Engineer: The target is a DUF1643 domain-containing protein from Eubacteriales.

Target sequence: MHNWIYEIEEKNTIRYVIGTVGENPLFCFGINPSIAEPNLLDPTLKKVEKIALNNGYDSWVMFNVYPKRDTIFENLQDVCNDSIHLKNINIIKKYLDKVEKPTIWLAFGDHVYHRKYLIPCFNDIYKEIKENNITWVTTGINKSGSPKHPLYQKDNSILKYFDMDNYMKSLKS

Starting minibinder: NPFADMPKEEFDELMFGVMEEGADFDAANLEGLYTEEQLAALKEAAKLSKEEAMAYVKENMPQ

Predicted starting complex, target first:
């Protein structure tokens, strides 16, 4: 039986974090949550788990830039909820503060450009966690400069150093 | 529609990723995660222009 990390609201339409408990965790950022829950992973999180194990981690913890489900192809309001965003930040900090030198796999893909609120939300998260002693990694970089999404990556993909400071400068208009 | 029973959030993520990969798309990286019919449809979708892919998504989005 796995020990699960899972924090949600509104019957998992809001999911702040999902992952497994372990001694050497890999943290990961996606954009918005999908449908995964404990013992029922979606294809993306199956890939995250496999890549984490193949890179020498014993567990994984998936965060999101914004914790509410969304779809690119629906005509939805381009606004985030401040209280949900703040709680997301607090939960992210809670888990990162448990690890002295966390490694974070940045993995949200070009989806980060789809909603106007996403880059500001991620910038807020970064400001709150950049003082942690973080090693940032990716499996690769899209032509746009964004980190590659996990779903389309090989199971044996290597997690490589990512220059987060340079990336964050490139996101400022 | 091989995606008719897929949750719409999963279909959305899958199709956005196909368009993001473009020429780099490799169905082999998805083996064991989707059916053969779904993989075949993704291979064809990966050949579409962005405009054609958007039309495909609108026509095939699960309920």
């Amino acid at each position: 039986m796995h020990n699960w990390i899972y924090e949600i609201e509104e019957k998992n339409t809001i999911r702040y974090v999902i992952g497994t408990v372990g001694e050497n965790p890999l943290f990961c950022f996606g954009i918005n949550p999908s449908i995964a829950e404990p013992n029922l992973l979606d294809p993306t999180l199956k890939k995250v788990e496999k890549i984490a194990l193949n890179n020498g981690y014993d567990s994984w913890v998936m965060f999101n830039v914004y914790p509410k489900r969304d779809t690119i192809f629906e005509n939805l309001q381009d606004v985030c909820n401040d209280s949900i965003h703040l709680k997301n930040i607090n939960i992210i900090k809670k888990y990162l503060d448990k690890v002295e030198k966390p490694t974070i796999w940045l993995a949200f893909g070009d989806h980060v450009y789809h909603r106007k609120y996403l880059i500001p939300c991620f910038n807020d998260i970064y400001k709150e966690i950049k003082e942690n002693n973080i090693t940032w990694v990716t499996t690769g970089i899209n032509k746009s400069g964004s980190p590659k999404h996990p779903l389309y990556q090989k199971d044996n993909s290597i997690l490589k150093y990512f220059d987060m400071d340079n990336y964050m400068k490139s996101l400022k208009s | 529609n091989p995606f008719a029973d897929m949750p719409k959030e999963e279909f959305d993520e899958l199709m956005f990723g196909v368009m993001e990969e473009g020429a780099d798309f490799d169905a082999a990286n998805l083996e064991g995660l989707y059916t053969e019919e779904q993989l075949a449809a993704l291979k064809e979708a990966a050949k579409l222009s962005k405009e054609e892919a958007m039309a495909y998504v609108k026509e095939n989005m699960p309920q």

Analyst: Every structure and binding outcome here is a computed prediction, with nothing measured.

Engineer: How does the binder fare with Leu33Ile?

Analyst: It is predicted to bind worse than the starting design, which remains the running best. This loop leucine rests against target Pro43 and Lys46, while isoleucine keeps only Pro43. Branching closer to the backbone probably costs it the reach to Lys46.

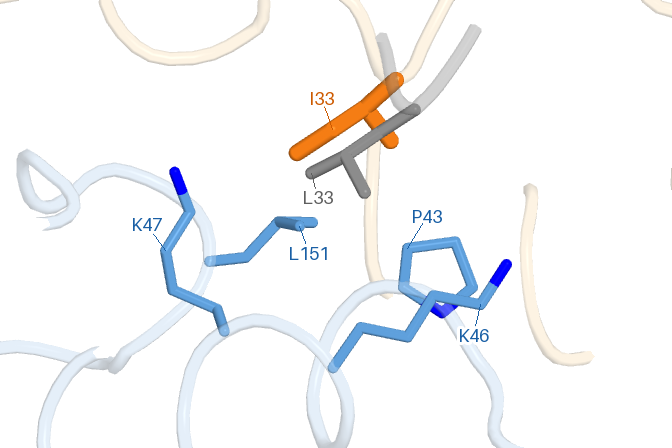
Leu33Ile, with the old side chain gray, the new one orange, and target residues including Pro43 and Lys46 blue. Here and below, any dashes link polar atoms that lie close in one sampled model; the text follows the consensus of the predictions, so the two can differ.

Engineer: What about Lys8Leu with Asn29Tyr?

Analyst: Predicted affinity falls sharply, and the binder sits differently. In helix 1, Leu8 trades a salt bridge with target Glu74 for contacts with Asp70, Thr71, Ile72 and His111. The binder's loop residue Asn29 hydrogen-bonds to target Lys47 and the Tyr152 backbone and lies along Tyr152 to Lys154, whereas tyrosine only leans on Lys47. Either loss could explain the shift.

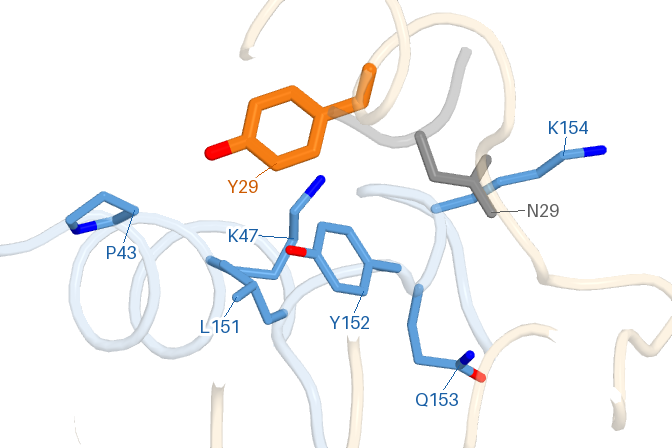
Asn29Tyr near target Lys47, Tyr152, Gln153 and Lys154.

Engineer: And Asp24Asn alone?

Analyst: Predicted affinity is about the same, so the running best stands. Neither side chain at this loop position touches the target consistently, which may be why removing the charge matters little here.

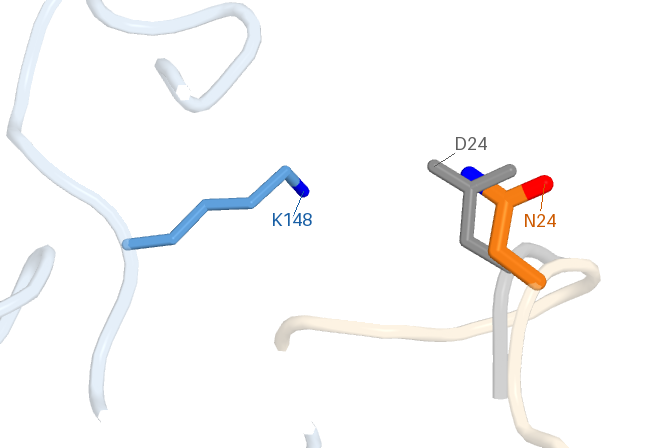
Asp24Asn with target Lys148.

Engineer: What happens with Asp12Glu and Asn29Arg?

Analyst: This mutant is predicted to bind more weakly. Binder Asp12, in helix 1, hydrogen-bonds to the backbone of target Ile72 and Phe73, and the longer glutamate loses its hold on Phe73. Binder Arg29 preserves the loop's hydrogen bonds but loses target Gln153 and brings positive charge near Lys154. Both mutations could contribute.

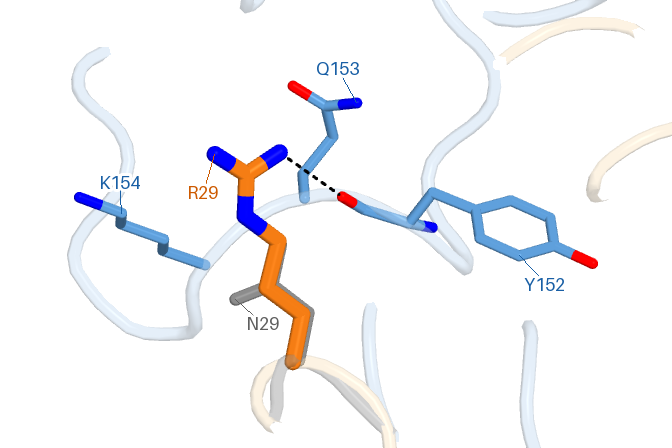
Asn29Arg beside target Tyr152, Gln153 and Lys154.

Engineer: How do Asn29Leu and Leu30Ile do together?

Analyst: They are predicted to destabilize the complex greatly. In the running best, binder Asn29 supplies hydrogen bonds while Leu30 sits against target Leu151 and Tyr152. A leucine side chain cannot hydrogen-bond, which is a plausible cause, but the mutant has no reliable placement from which to read contacts.

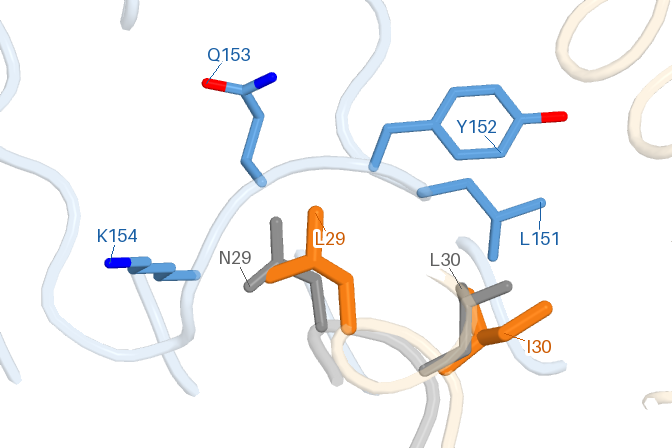
Asn29Leu and Leu30Ile with target Leu151 through Lys154.

Engineer: What of Glu9Lys plus Leu33His?

Analyst: Predicted affinity is lower. In helix 1, Lys9 still touches target Arg69 and adds Ser34 and a hydrogen bond to the Asp70 backbone. Binder His33 meets target Pro43 and Lys46 just as leucine does. The contacts alone don't explain the drop, though lysine beside arginine, or a more polar residue 33, may be unfavorable.

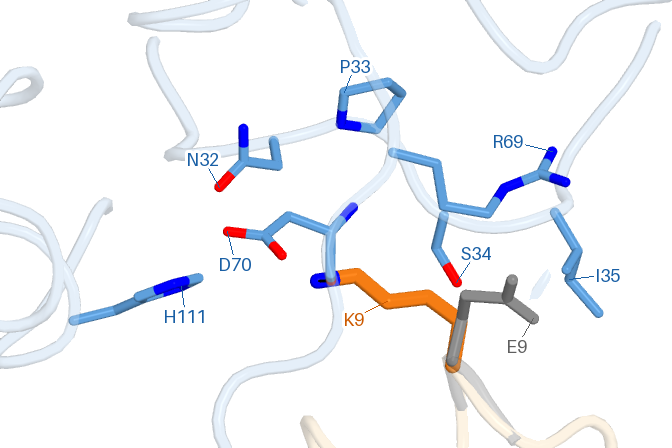
Glu9Lys among target residues including Ser34, Arg69 and Asp70.

Engineer: Suppose the mutations are Leu14Asp, Glu20Asp and Asp24Asn.

Analyst: That mutant is predicted to bind far worse, and its position on the target is uncertain. In the running best's helix 1, the Leu14 backbone hydrogen-bonds to target Tyr152, and Glu20 bonds to target Asn142 and the Asp110 backbone. Since Asp24Asn alone is neutral, suspicion falls on the new charge at 14 or the shorter reach at 20.

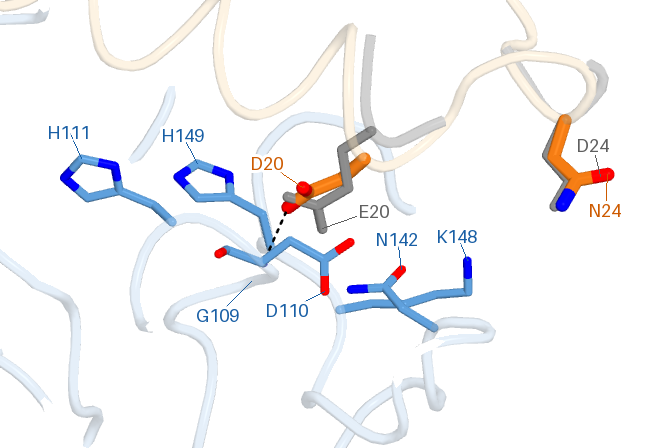
Glu20Asp and Asp24Asn near target Asp110, Asn142 and Lys148.

Engineer: What does Glu21Ile do?

Analyst: It leaves predicted affinity essentially unchanged and is not kept. This helix 1 position loses its salt bridge to target Lys148 but still lies against Tyr152, while binder Val18 loses its own contacts with that tyrosine. The salt bridge seems dispensable here, or isoleucine's nonpolar surface compensates.

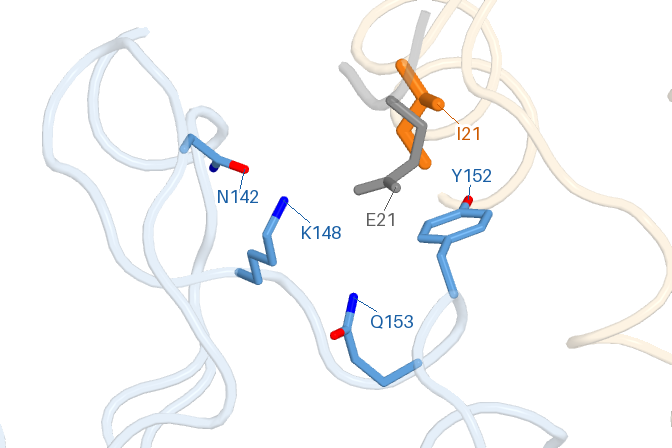
Glu21Ile beside target Lys148 and Tyr152.

Engineer: And Asp12Ser with Ala45Val?

Analyst: Predicted affinity rises, making this the running best. Binder Ser12 still fits against target Thr71, Ile72 and Phe73, keeping the hydrogen bond to Ile72 but not to Phe73. Binder Leu14 and Tyr34 gain packing with target Tyr152 and Leu151 respectively, while binder Glu10 and Glu13 lose contacts. A small, neutral residue may suit the hydrophobic patch, but Val45, in helix 2 and without lasting target contact, could also help through the fold.

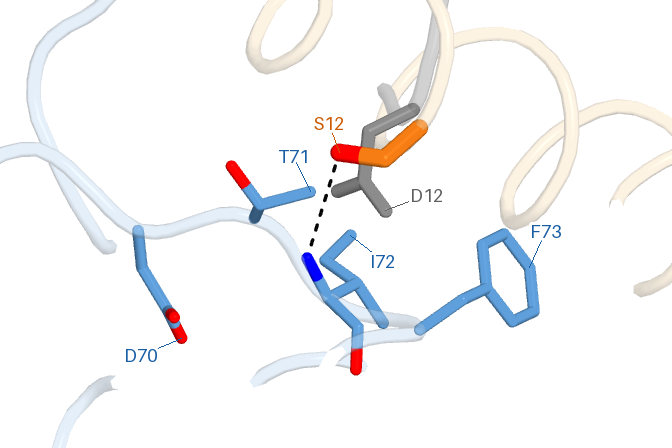
Asp12Ser with target Asp70, Thr71, Ile72 and Phe73.

Engineer: From there, what about Leu14Trp and Glu21Asp?

Analyst: The pair is predicted to bind much more weakly. Binder Trp14 touches target Leu151 in place of Tyr152, and binder Asp21 loses the bridge to target Lys148 and only grazes Tyr152. Binder Ser12, Phe16 and Met19 also come away from target Phe73, suggesting that the bulky ring or the shortened acid disturbs how helix 1 sits.

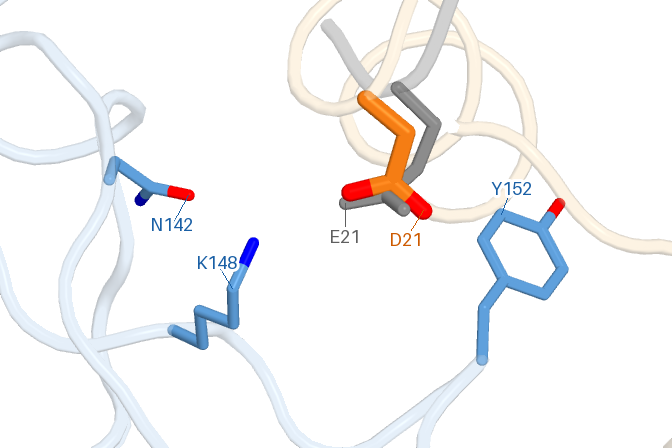
Glu21Asp near target Asn142, Lys148 and Tyr152.

Engineer: How does Leu42Val fare?

Analyst: It is predicted to bind more tightly and joins the running best. Leucine at this helix 2 position makes no lasting target contact, and valine merely brushes target Tyr152. However, binder Glu10 regains target Pro43, and binder Glu13 recovers its hydrogen bond to target Thr44 and its packing against His149. The benefit is probably indirect, through how the binder's helices settle together.

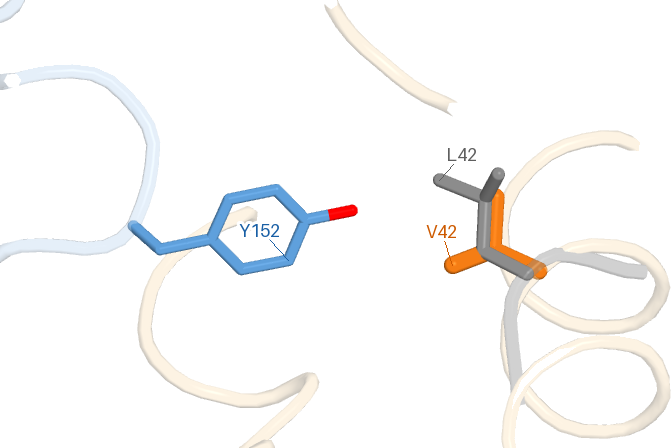
Leu42Val with target Tyr152.

Engineer: What happens with Glu10Asp, Glu13Arg and Phe16Ala?

Analyst: Together they are predicted to stabilize the complex, and all three helix 1 mutations carry forward. Binder Asp10 exchanges target Pro43 for a hydrogen bond to Ser34, despite sitting near the like-charged Asp42. Binder Arg13 stays against target His149 but gives up the hydrogen bonds to it and Thr44. Binder Ala16 keeps target Ile72 and Phe73 while releasing Asp110 and His111. With so much lost, the contacts don't readily explain the gain, and no single mutation can take credit.

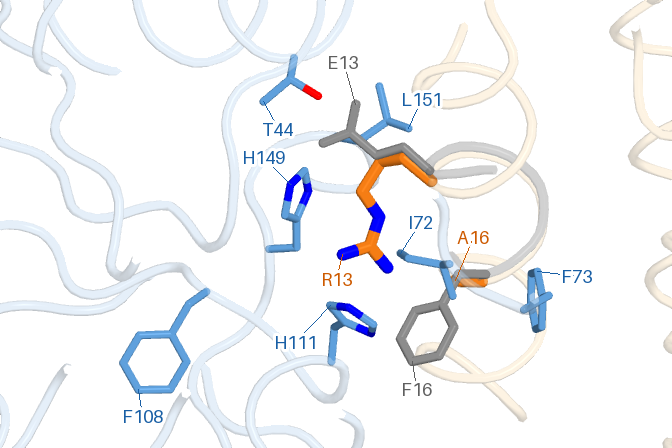
Glu13Arg and Phe16Ala among target Thr44, Ile72, Phe73, His111 and His149.

Engineer: And Asn29Phe with Tyr34Ile?

Analyst: Predicted affinity is far lower, with no dependable binding arrangement. Phenylalanine lacks the amide that binder Asn29 offers the target Tyr152 backbone. Isoleucine may also be too short to span target Pro43 and Leu151 as the binder's loop residue Tyr34 does.

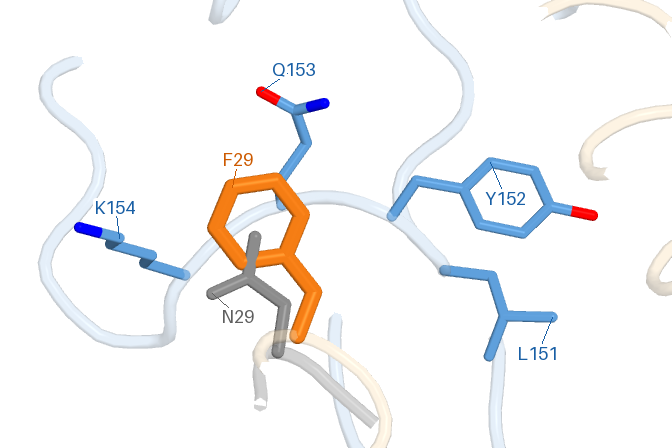
Asn29Phe alongside target Leu151 through Lys154.

Engineer: What does Asp10Leu do by itself?

Analyst: It is predicted to bind much worse, and where it would dock is unclear. Leucine cannot make the aspartate's hydrogen bond to target Ser34. Yet glutamate serves in earlier designs without that bond, so the broader inference is that this position prefers a polar or acidic side chain.

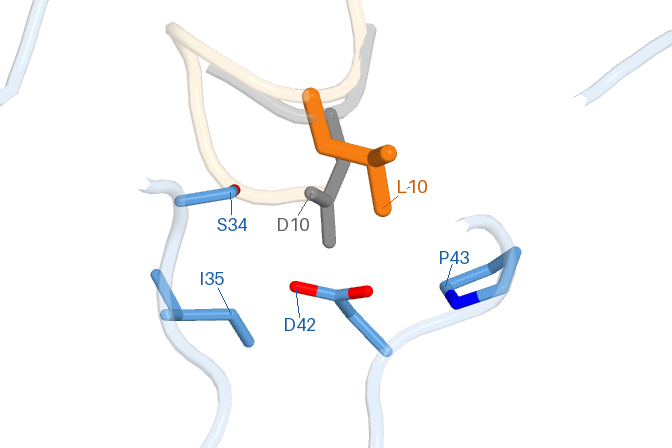
Asp10Leu laid onto the earlier design's pose, with target Ser34, Ile35, Asp42 and Pro43.

Engineer: How about Ser12Pro, Leu14Met and Glu21Asn?

Analyst: Predicted affinity falls steeply, leaving no trustworthy pose. Proline removes the hydroxyl that bonds to the target Ile72 backbone and could distort helix 1. The other mutations alter two binder residues that rest on target Tyr152, so the causes can't be separated.

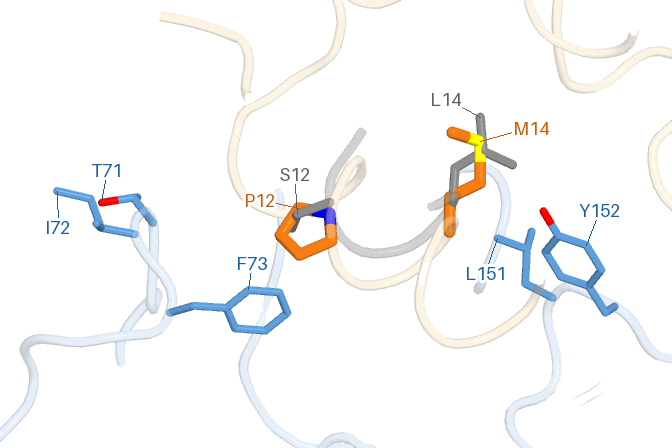
Ser12Pro and Leu14Met with target Thr71 through Phe73, Leu151 and Tyr152.

Engineer: What comes of Lys8Glu, Glu21Arg and Tyr34Ala?

Analyst: They are predicted to destabilize the complex severely, and the mutant cannot be placed with confidence. Two salt bridges become potential repulsions, with binder Glu8 facing target Glu74 and binder Arg21 facing target Lys148. Alanine also removes the ring that meets target Pro43 and Leu151. Any of these could matter.

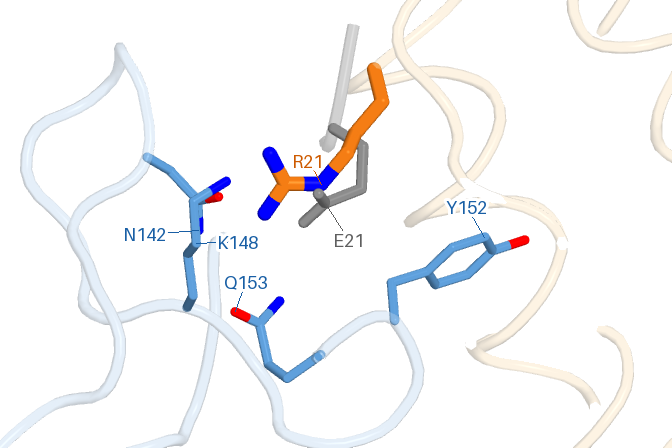
Glu21Arg laid onto the earlier design's pose, near target Lys148 and Tyr152.

Engineer: And Val42Ser?

Analyst: This mutant is predicted to bind far more weakly. Valine's light touch on target Tyr152 disappears, as do the hydrogen bonds from binder Ser12 to target Ile72 and from binder Leu14 to target Tyr152. A new salt bridge between binder Glu9 and target Arg69 doesn't make up for it. Position 42 probably needs a hydrophobic side chain to support the fold, with valine fitting better than leucine.

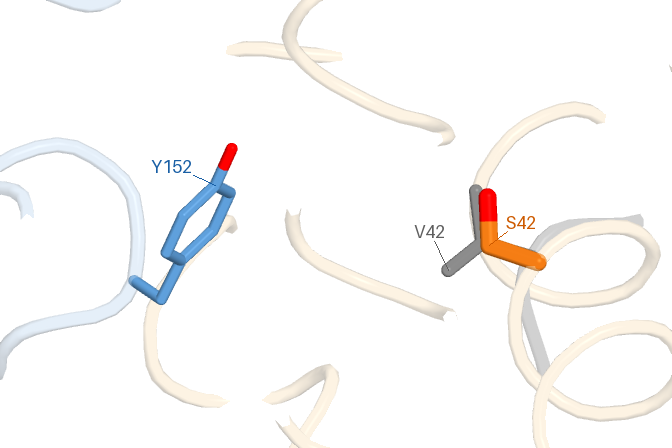
Val42Ser with target Tyr152.

Engineer: What about Leu14Ile, Tyr34Ile and Val57Met?

Analyst: Predicted affinity is much lower. Binder Ile14 keeps its backbone hydrogen bond to target Tyr152 but shifts its packing to Leu151. Binder Ile34 loses target Leu151 and scarcely reaches Pro43. In helix 3, Met57 touches target Phe73 as valine does, though binder Met15 loses that contact. The missing tyrosine ring is a plausible cause, but it isn't isolated.

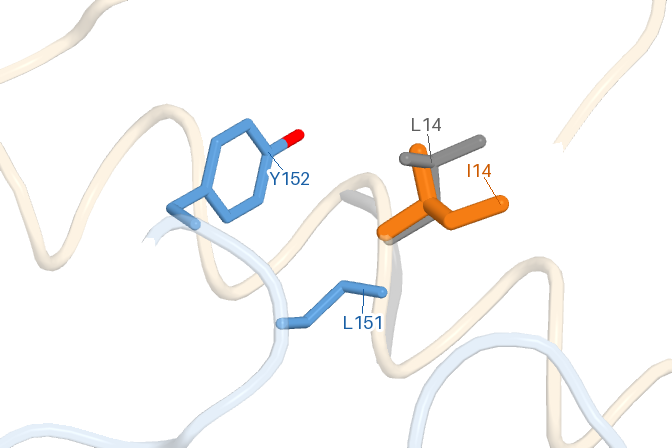
Leu14Ile beside target Leu151 and Tyr152.

Engineer: Which design is best overall?

Analyst: The one carrying Glu10Asp, Asp12Ser, Glu13Arg, Phe16Ala, Leu42Val and Ala45Val. It is predicted to bind far better than the start, with a confidently modelled interface.

Final sequence: NPFADMPKEDFSRLMAGVMEEGADFDAANLEGLYTEEQLAAVKEVAKLSKEEAMAYVKENMPQ

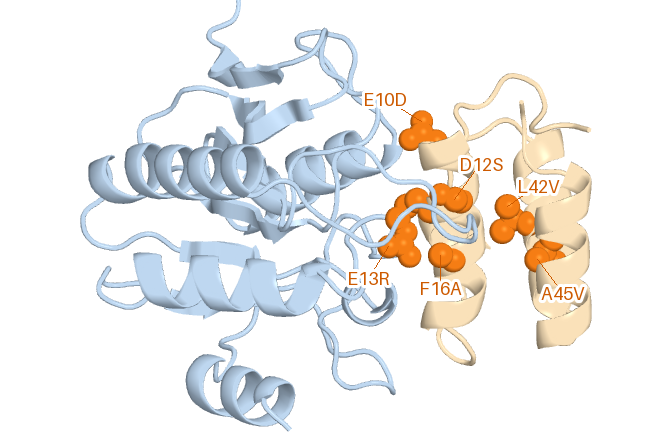
The whole final complex, with the target pale blue, the binder pale orange, and side chains that differ from the start as orange spheres.

Engineer: So what does this target want from a binder?

Analyst: The predictions favor covering two hydrophobic patches. Around target Ile72 and Phe73, the best design places small residues at 12 and 16, backed by nonpolar Met15, Met19, Met54 and Val57. Around target Leu151 and Tyr152, it uses binder Leu14, Phe25, Leu30 and Tyr34, with Leu33 covering nearby target Pro43 and Lys46.

They also favor polar anchors on the binder: Asn29 for the target Tyr152 backbone, Asp10 near target Ser34, and Lys8 opposite target Glu74. Binder Glu21 pairs with target Lys148, although isoleucine does about as well in the starting design. Behind the interface, valine is the preferred residue of those tried at 42.

The clearest things to avoid, from single mutations, are leucine at 10, isoleucine at 33 and serine at 42. Every mutant replacing binder Lys8, Leu14, Asn29 or Tyr34 is also predicted to bind worse. Those mutations always come with others, so the predictions favor keeping these residues without showing what each is worth alone.